Biochemist: The target is the YopX protein domain-containing protein from Maribacter sp.

Target sequence: MKSQELRIGNWVDFEYGETERTYGFETQIEDAEDLVQIEHGNMKCRAIPLTKEWLEKFGFVKKTHSYTKDRISIKEQRKGYYFYHTGMEIKYVHQVQNLYYALTNEELTLKDETVIKD

Starting nanobody, numbered sequentially rather than by an antibody scheme: QVQLVESGGGLVQAGDSLRLSCAASGRTRSSAASGWFRQALGKEREFVAVINGKNGKTYYTDSVKGRFTISRDNAKNTVYLQMNSLKPEDTAVYYCARTPPSPLNYLNREYIYAYWGQGTQVTVSS

Structural biologist: All structures and binding effects here come from computation, not measurement.

Biochemist: What does the first step, p.Arg27Tyr/p.Pro100Leu/p.Ile112Trp, do to the nanobody?

Structural biologist: Predicted affinity falls. In CDR1, Arg27 forms salt bridges with target Asp31 and Asp34, which tyrosine cannot replace. In CDR3, Pro100 rests against target Tyr16, Phe25 and Thr27, while Ile112 grazes Phe25. The variant has no reliable pose, so the cause is uncertain.

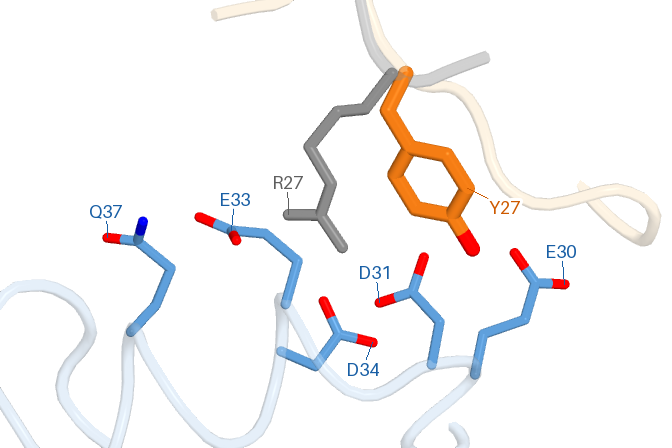
Binder p.Arg27Tyr overlaid on the earlier pose near target Asp31 and Asp34, with old side chains gray, new ones orange and target residues blue. The close-ups each come from a single predicted structure, whose polar contacts are dashed; the text follows the consensus of the predictions, so the two can differ.

Biochemist: And p.Pro101Lys/p.Ser102Ala/p.Leu104Arg, all in CDR3?

Structural biologist: It is predicted to bind more weakly. In the parent sequence, Pro101's backbone hydrogen-bonds to target Thr27, Ser102 hydrogen-bonds to target Gln28, and Leu104 lies against target Trp11 and Trp54. No convincing pose emerges, but losing a hydroxyl and placing charge against tryptophans are plausible costs.

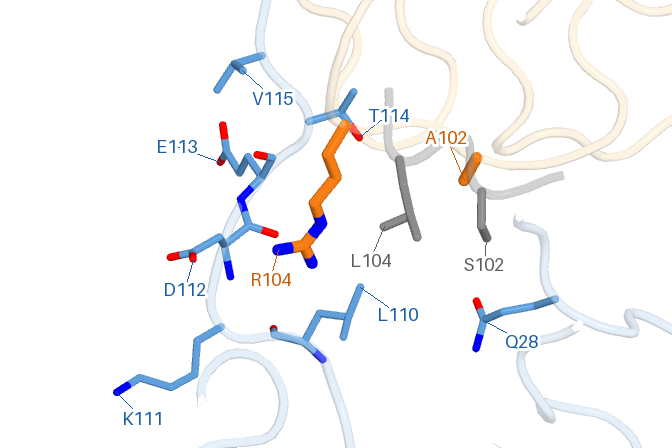
Binder p.Ser102Ala/p.Leu104Arg overlaid on the earlier pose near target Gln28 and Leu110.

Biochemist: What about p.Asn55His/p.Pro101Arg/p.Asn108Tyr?

Structural biologist: Predicted affinity rises sharply, making this the parent sequence. Arg101 packs against target Phe14, Phe25, Thr27 and Met43, hydrogen-bonds to Thr27 and the Gln28 backbone, and pairs with Asp34. Its long stem and charged tip seem to suit that mixed surface. His55 in CDR2 gains a hydrogen bond to target Glu113, and Tyr108 trades a hydrogen bond for wider packing along target Ile116 to Asp118. The pose also shifts, costing binder Arg27 its salt bridges, so no single edit can take the credit.

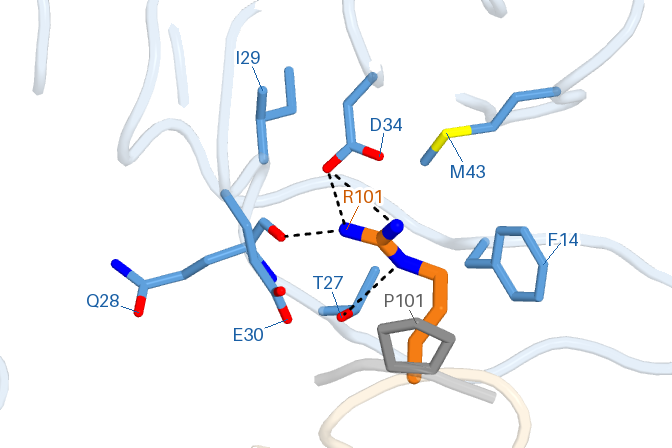
Binder p.Pro101Arg near target Phe14, Thr27, Asp34 and Met43, with the old binder overlaid on the new pose.

Biochemist: How does p.Ala33Ser/p.Tyr106Pro compare with that?

Structural biologist: Predicted affinity is essentially unchanged, so the parent sequence stays. Position 33 in CDR1 has no stable target contact either way, and Pro106 meets target Lys117 as tyrosine does. Binder Asn105 gains hydrogen bonds to the backbone of target Gly24 and Glu26, without evident benefit.

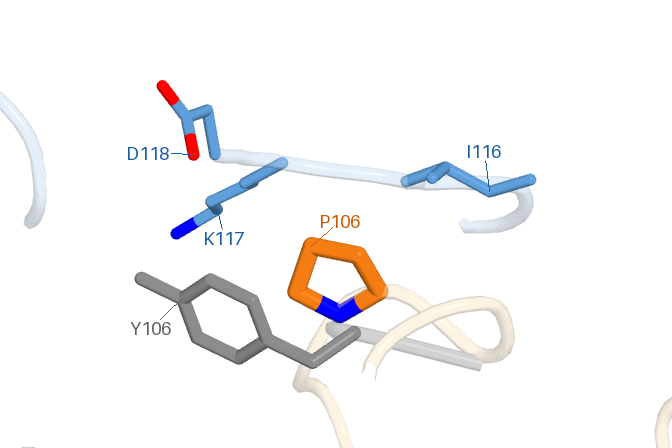
Binder p.Tyr106Pro beside target Ile116, Lys117 and Asp118.

Biochemist: What happens with p.Ser31Leu/p.Pro100Ile/p.Tyr108Ile?

Structural biologist: The variant underperforms badly in silico and has no dependable pose. Leucine cannot make the hydrogen bond from CDR1's Ser31 to target Glu30. The isoleucines replace Pro100, against target Phe14, Tyr16 and Phe25, and Tyr108, along the target's tail. Any of these edits could contribute.

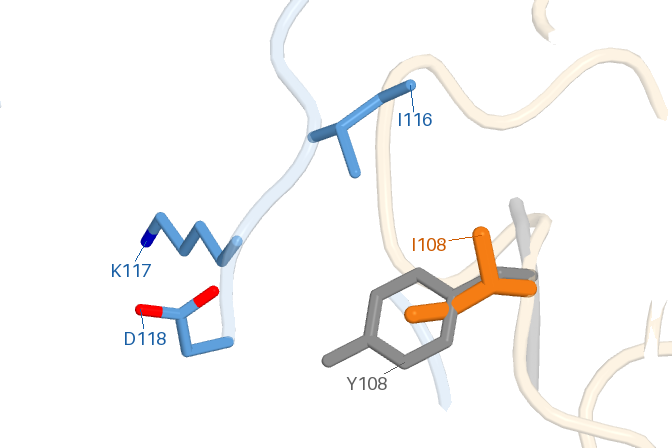
Binder p.Tyr108Ile overlaid on the earlier pose beside target Ile116 to Asp118.

Biochemist: And p.Ser31Tyr/p.Leu104Thr?

Structural biologist: It is much less likely to bind, by the model, and cannot be placed with confidence. Tyrosine may be too long to reproduce Ser31's bond to target Glu30. Threonine offers less hydrophobic surface than Leu104 to target Trp11 and Trp54, and might disturb that position's backbone pairing with target Glu26.

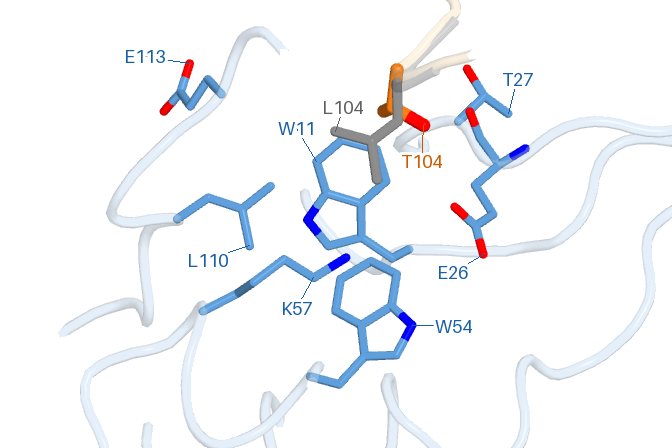
Binder p.Leu104Thr overlaid on the earlier pose near target Trp11, Glu26 and Trp54.

Biochemist: What comes of p.Ala33Ser/p.Leu107Gly?

Structural biologist: The pair is computed to be favorable and joins the parent sequence. Neither position holds a steady target contact, before or after. Nearby, binder Tyr106 gains target Val115 and binder Tyr108 loses Ile116. Glycine may let CDR3 bend more comfortably, but the contacts do not explain the gain.

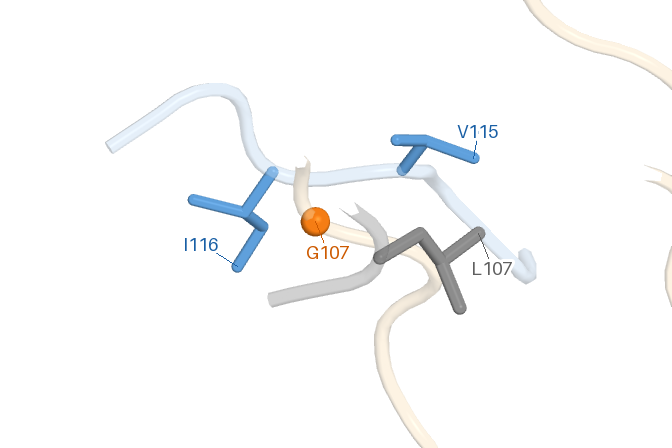
Binder p.Leu107Gly near target Val115 and Ile116.

Biochemist: Where does p.Leu104Asp/p.Ile112Met lead?

Structural biologist: Predicted affinity falls steeply, and no trustworthy pose remains. Aspartate would put a negative charge against the target's tryptophans and beside its Glu26, probably a poor match. Methionine replaces Ile112, which touches target Phe25 and hydrogen-bonds through its backbone to Tyr16, so that edit may matter too.

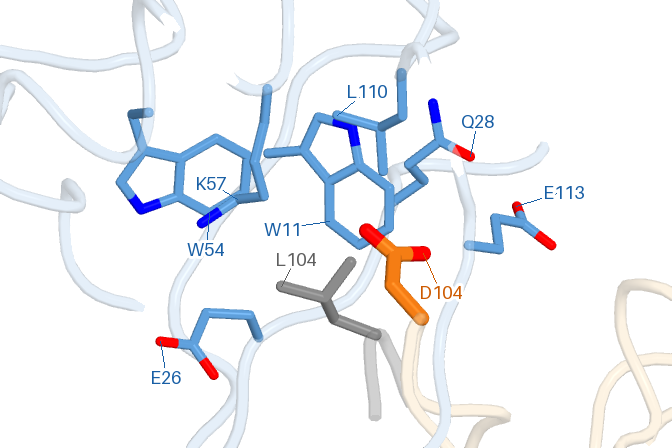
Binder p.Leu104Asp overlaid on the earlier pose near target Trp11, Glu26 and Trp54.

Biochemist: What about p.Pro100Leu/p.Tyr108Gly?

Structural biologist: It performs about level with the parent sequence in silico and is not kept. Leu100 keeps target Phe14 and swaps Phe25 for Tyr16, so it still meets aromatic rings. Gly108 gives up packing against target Lys117 and Asp118, and binder Ile112 loses its bond to Tyr16. Those contacts appear dispensable here, unless the edits offset each other.

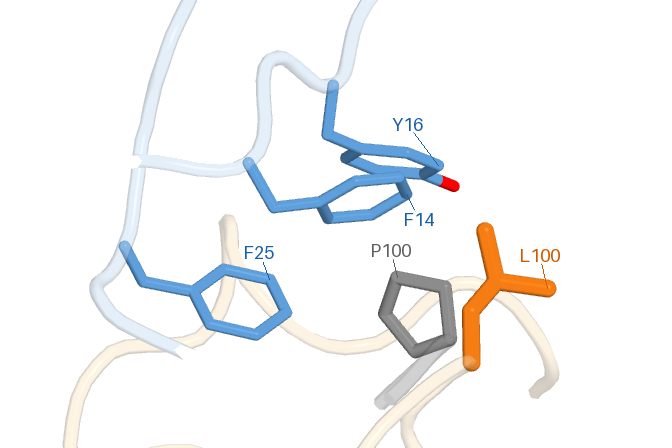
Binder p.Pro100Leu among target Phe14, Tyr16 and Phe25.

Biochemist: And p.Arg29Lys/p.Tyr108Gly?

Structural biologist: The computed effect is roughly neutral, and the parent sequence stands. In CDR1, Lys29 loses arginine's packing against target Glu30 but preserves the salt bridges to Glu30 and Asp34, suggesting that either positive side chain serves. The backbones of Gly108 and binder Arg109 hydrogen-bond to target Asp118.

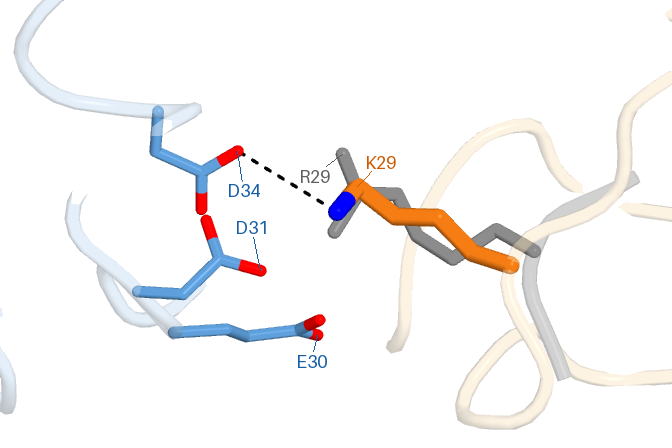
Binder p.Arg29Lys near target Glu30, Asp31 and Asp34.

Biochemist: Suppose the step is p.Arg29Lys/p.Tyr108Gly/p.Arg109Glu?

Structural biologist: Predicted affinity hardly moves, and nothing is carried forward. Lys29 keeps both salt bridges, while Gly108 and Glu109 have no lasting target contact. Only the charge reversal distinguishes this from the previous step, so Arg109's salt bridge to target Asp118 seems to contribute little.

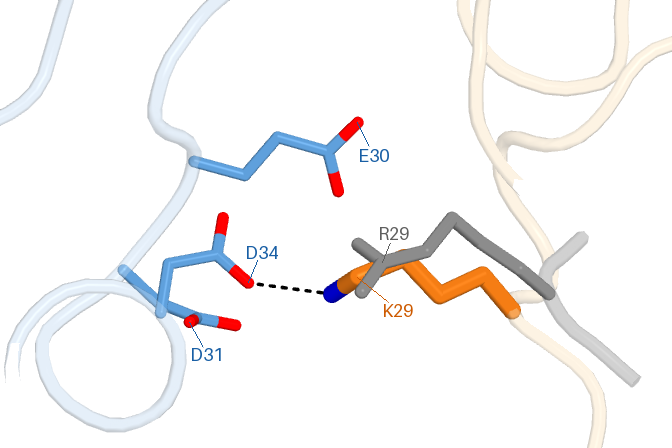
Binder p.Arg29Lys beside target Glu30, Asp31 and Asp34.

Biochemist: How does p.Pro103Ala/p.Tyr113Phe fare?

Structural biologist: It is predicted to bind far more weakly. Ala103 still touches target Phe25, and Phe113, like the tyrosine, only brushes target Tyr16. Binder Arg29 loses packing against target Glu30, while binder Ser102 gains hydrogen bonds to Thr27 and Glu30. That hardly explains the drop; perhaps the proline ring or tyrosine hydroxyl supports CDR3's shape.

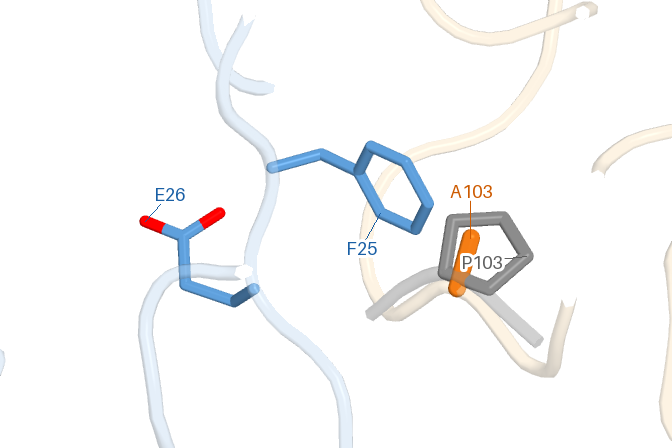
Binder p.Pro103Ala beside target Phe25 and Glu26.

Biochemist: And p.Leu104Tyr/p.Tyr111Ile?

Structural biologist: Together they are computed to be strongly unfavorable. Tyr104 retains the target's tryptophans and the Glu26 backbone bond, and additionally reaches Lys57 and Leu110. Ile111 still touches target Tyr23 but loses the backbone bond to Tyr16. Binder Arg101 also loses target Met43 and its hydrogen bond to Thr27, and binder Pro100 loses Phe14. The added contacts may come at the expense of the loop's central fit.

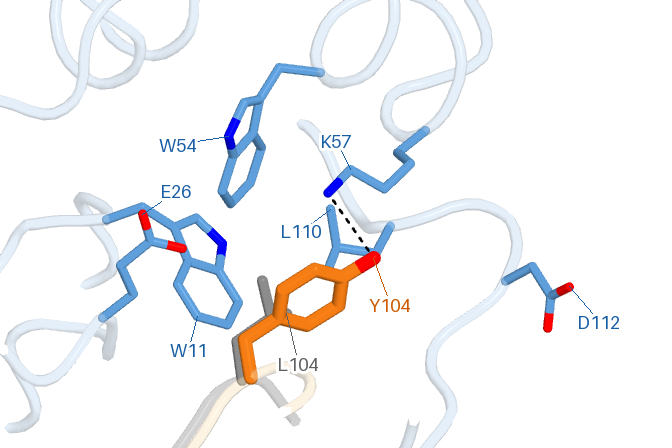
Binder p.Leu104Tyr near target Trp11, Trp54, Lys57 and Leu110.

Biochemist: What does p.Ser102Lys/p.Tyr106Asn/p.Tyr111Glu do?

Structural biologist: Predicted affinity falls a long way. Lys102 adds contacts with target Trp11 and Gln28, but binder Lys54 in CDR2 loses its own bond to Gln28. Asn106 leaves target Val115, and Glu111 loses the Tyr16 bond and scarcely reaches Tyr23. Binder Arg101 gains a salt bridge to target Glu30 but loses its Thr27 bond. Removing two aromatic side chains may outweigh the gains.

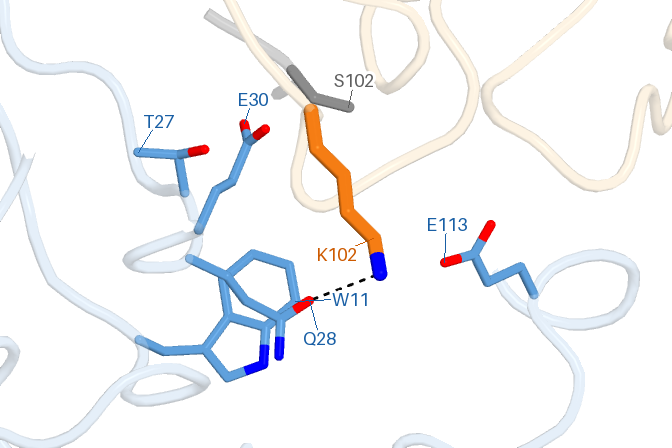
Binder p.Ser102Lys near target Trp11, Thr27 and Gln28.

Biochemist: What about p.Arg101Ala/p.Gly107Ser?

Structural biologist: This one underperforms in silico. Ala101 still touches target Phe25 and Thr27, but loses Phe14, Met43, the hydrogen bonds and the Asp34 salt bridge. Ser107 only skims target Lys117 and Asp118. Losing arginine's reach is the likelier cause, though glycine's flexibility goes with it.

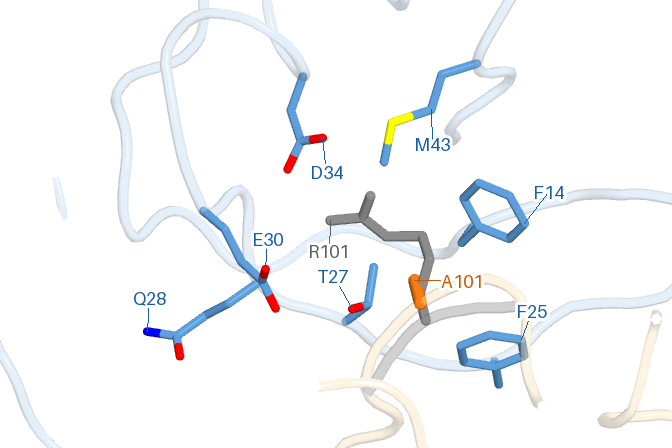
Binder p.Arg101Ala near target Phe14, Phe25, Thr27, Asp34 and Met43.

Biochemist: And p.Ser31Thr/p.Pro100Leu/p.Ser102Arg?

Structural biologist: By the model, it is far less likely to bind. Thr31 keeps the bond to target Glu30, and Leu100 makes the same contacts as in the earlier neutral step. Arg102 reaches target Trp11, Gln28 and Glu113, yet binder Lys54 again loses Gln28, and binder Arg29 loses packing against Glu30. A long side chain at 102 may displace its neighbors, although that edit is not isolated.

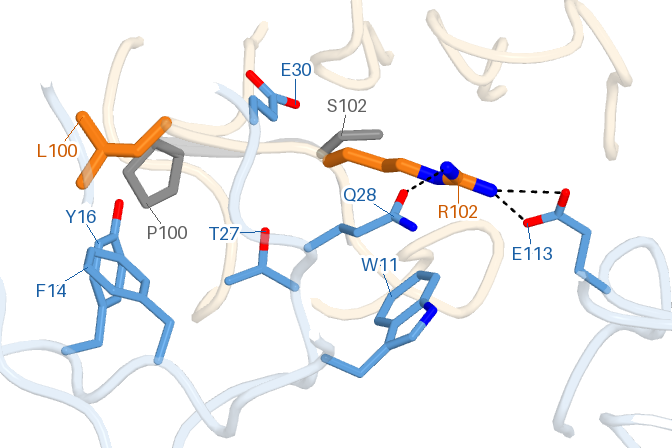
Binder p.Pro100Leu/p.Ser102Arg near target Trp11, Phe14, Tyr16, Gln28 and Glu113.

Biochemist: How about p.Tyr106Pro/p.Tyr108Arg?

Structural biologist: It is predicted to bind more tightly and becomes the parent sequence. Pro106 packs against target Ile116 and Asp118 in place of Val115, while Arg108 gives up Lys117 and forms a salt bridge with Asp118. Proline may steady the loop while arginine complements the acidic tail. Pro106 brought no gain in an earlier pairing, so its value may depend on its neighbors.

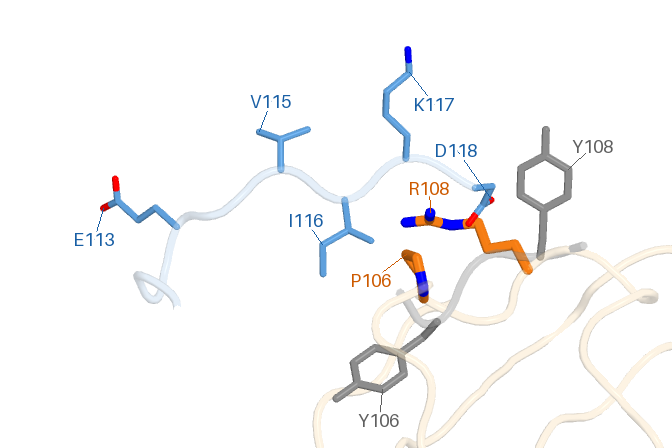
Binder p.Tyr106Pro/p.Tyr108Arg beside target Val115 to Asp118.

Biochemist: Which design is best overall?

Structural biologist: That one, carrying p.Ala33Ser/p.Asn55His/p.Pro101Arg/p.Tyr106Pro/p.Leu107Gly/p.Asn108Arg relative to the start. It is predicted to bind far more tightly than the starting nanobody, with a confidently modelled interface.

Final sequence: QVQLVESGGGLVQAGDSLRLSCAASGRTRSSASSGWFRQALGKEREFVAVINGKHGKTYYTDSVKGRFTISRDNAKNTVYLQMNSLKPEDTAVYYCARTPRSPLNPGRREYIYAYWGQGTQVTVSS

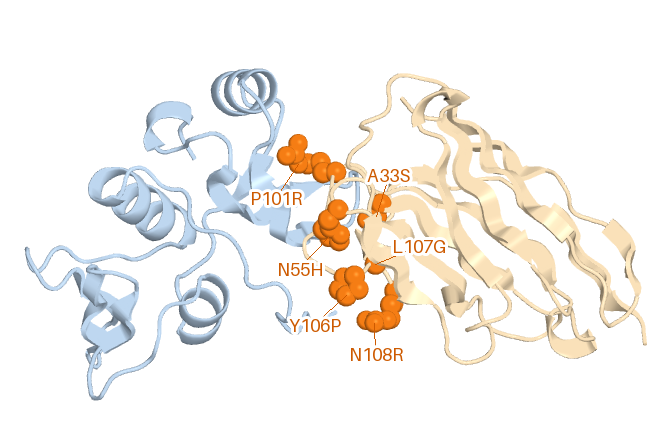
The final complex, with the target pale blue, the binder pale orange and side chains that differ from the start as orange spheres.

Biochemist: So what does this target want from a binder?

Structural biologist: The predictions favor a CDR3 that covers the target's aromatic strands and bonds to their backbone. At binder position 101 they favor arginine, spanning target Phe14, Phe25 and Met43 and reaching Asp34. Around it, the best design has proline at 100, where leucine can be tolerated, serine at 102, proline at 103, and leucine at 104 against target Trp11 and Trp54. Binder Tyr111 and Ile112 hold target Tyr16, Tyr23 and Phe25.

Toward the edges, they favor a positive charge at binder position 29 for target Glu30 and Asp34, a small hydroxyl side chain at 31, and Lys54 bonding to target Gln28. Binder Pro106, Gly107 and Arg108 together suit the target's tail, though contacts there seem more negotiable.

They disfavor variants that replace the binder's Leu104 or Tyr111, put bulk at 31 or long charged side chains at 102, shorten Arg101, or alter Pro103 and Tyr113 together. Those edits all come in combinations, so each warning is an inference. Extra contacts alone are a poor guide, since several variants gain them while predicted affinity falls.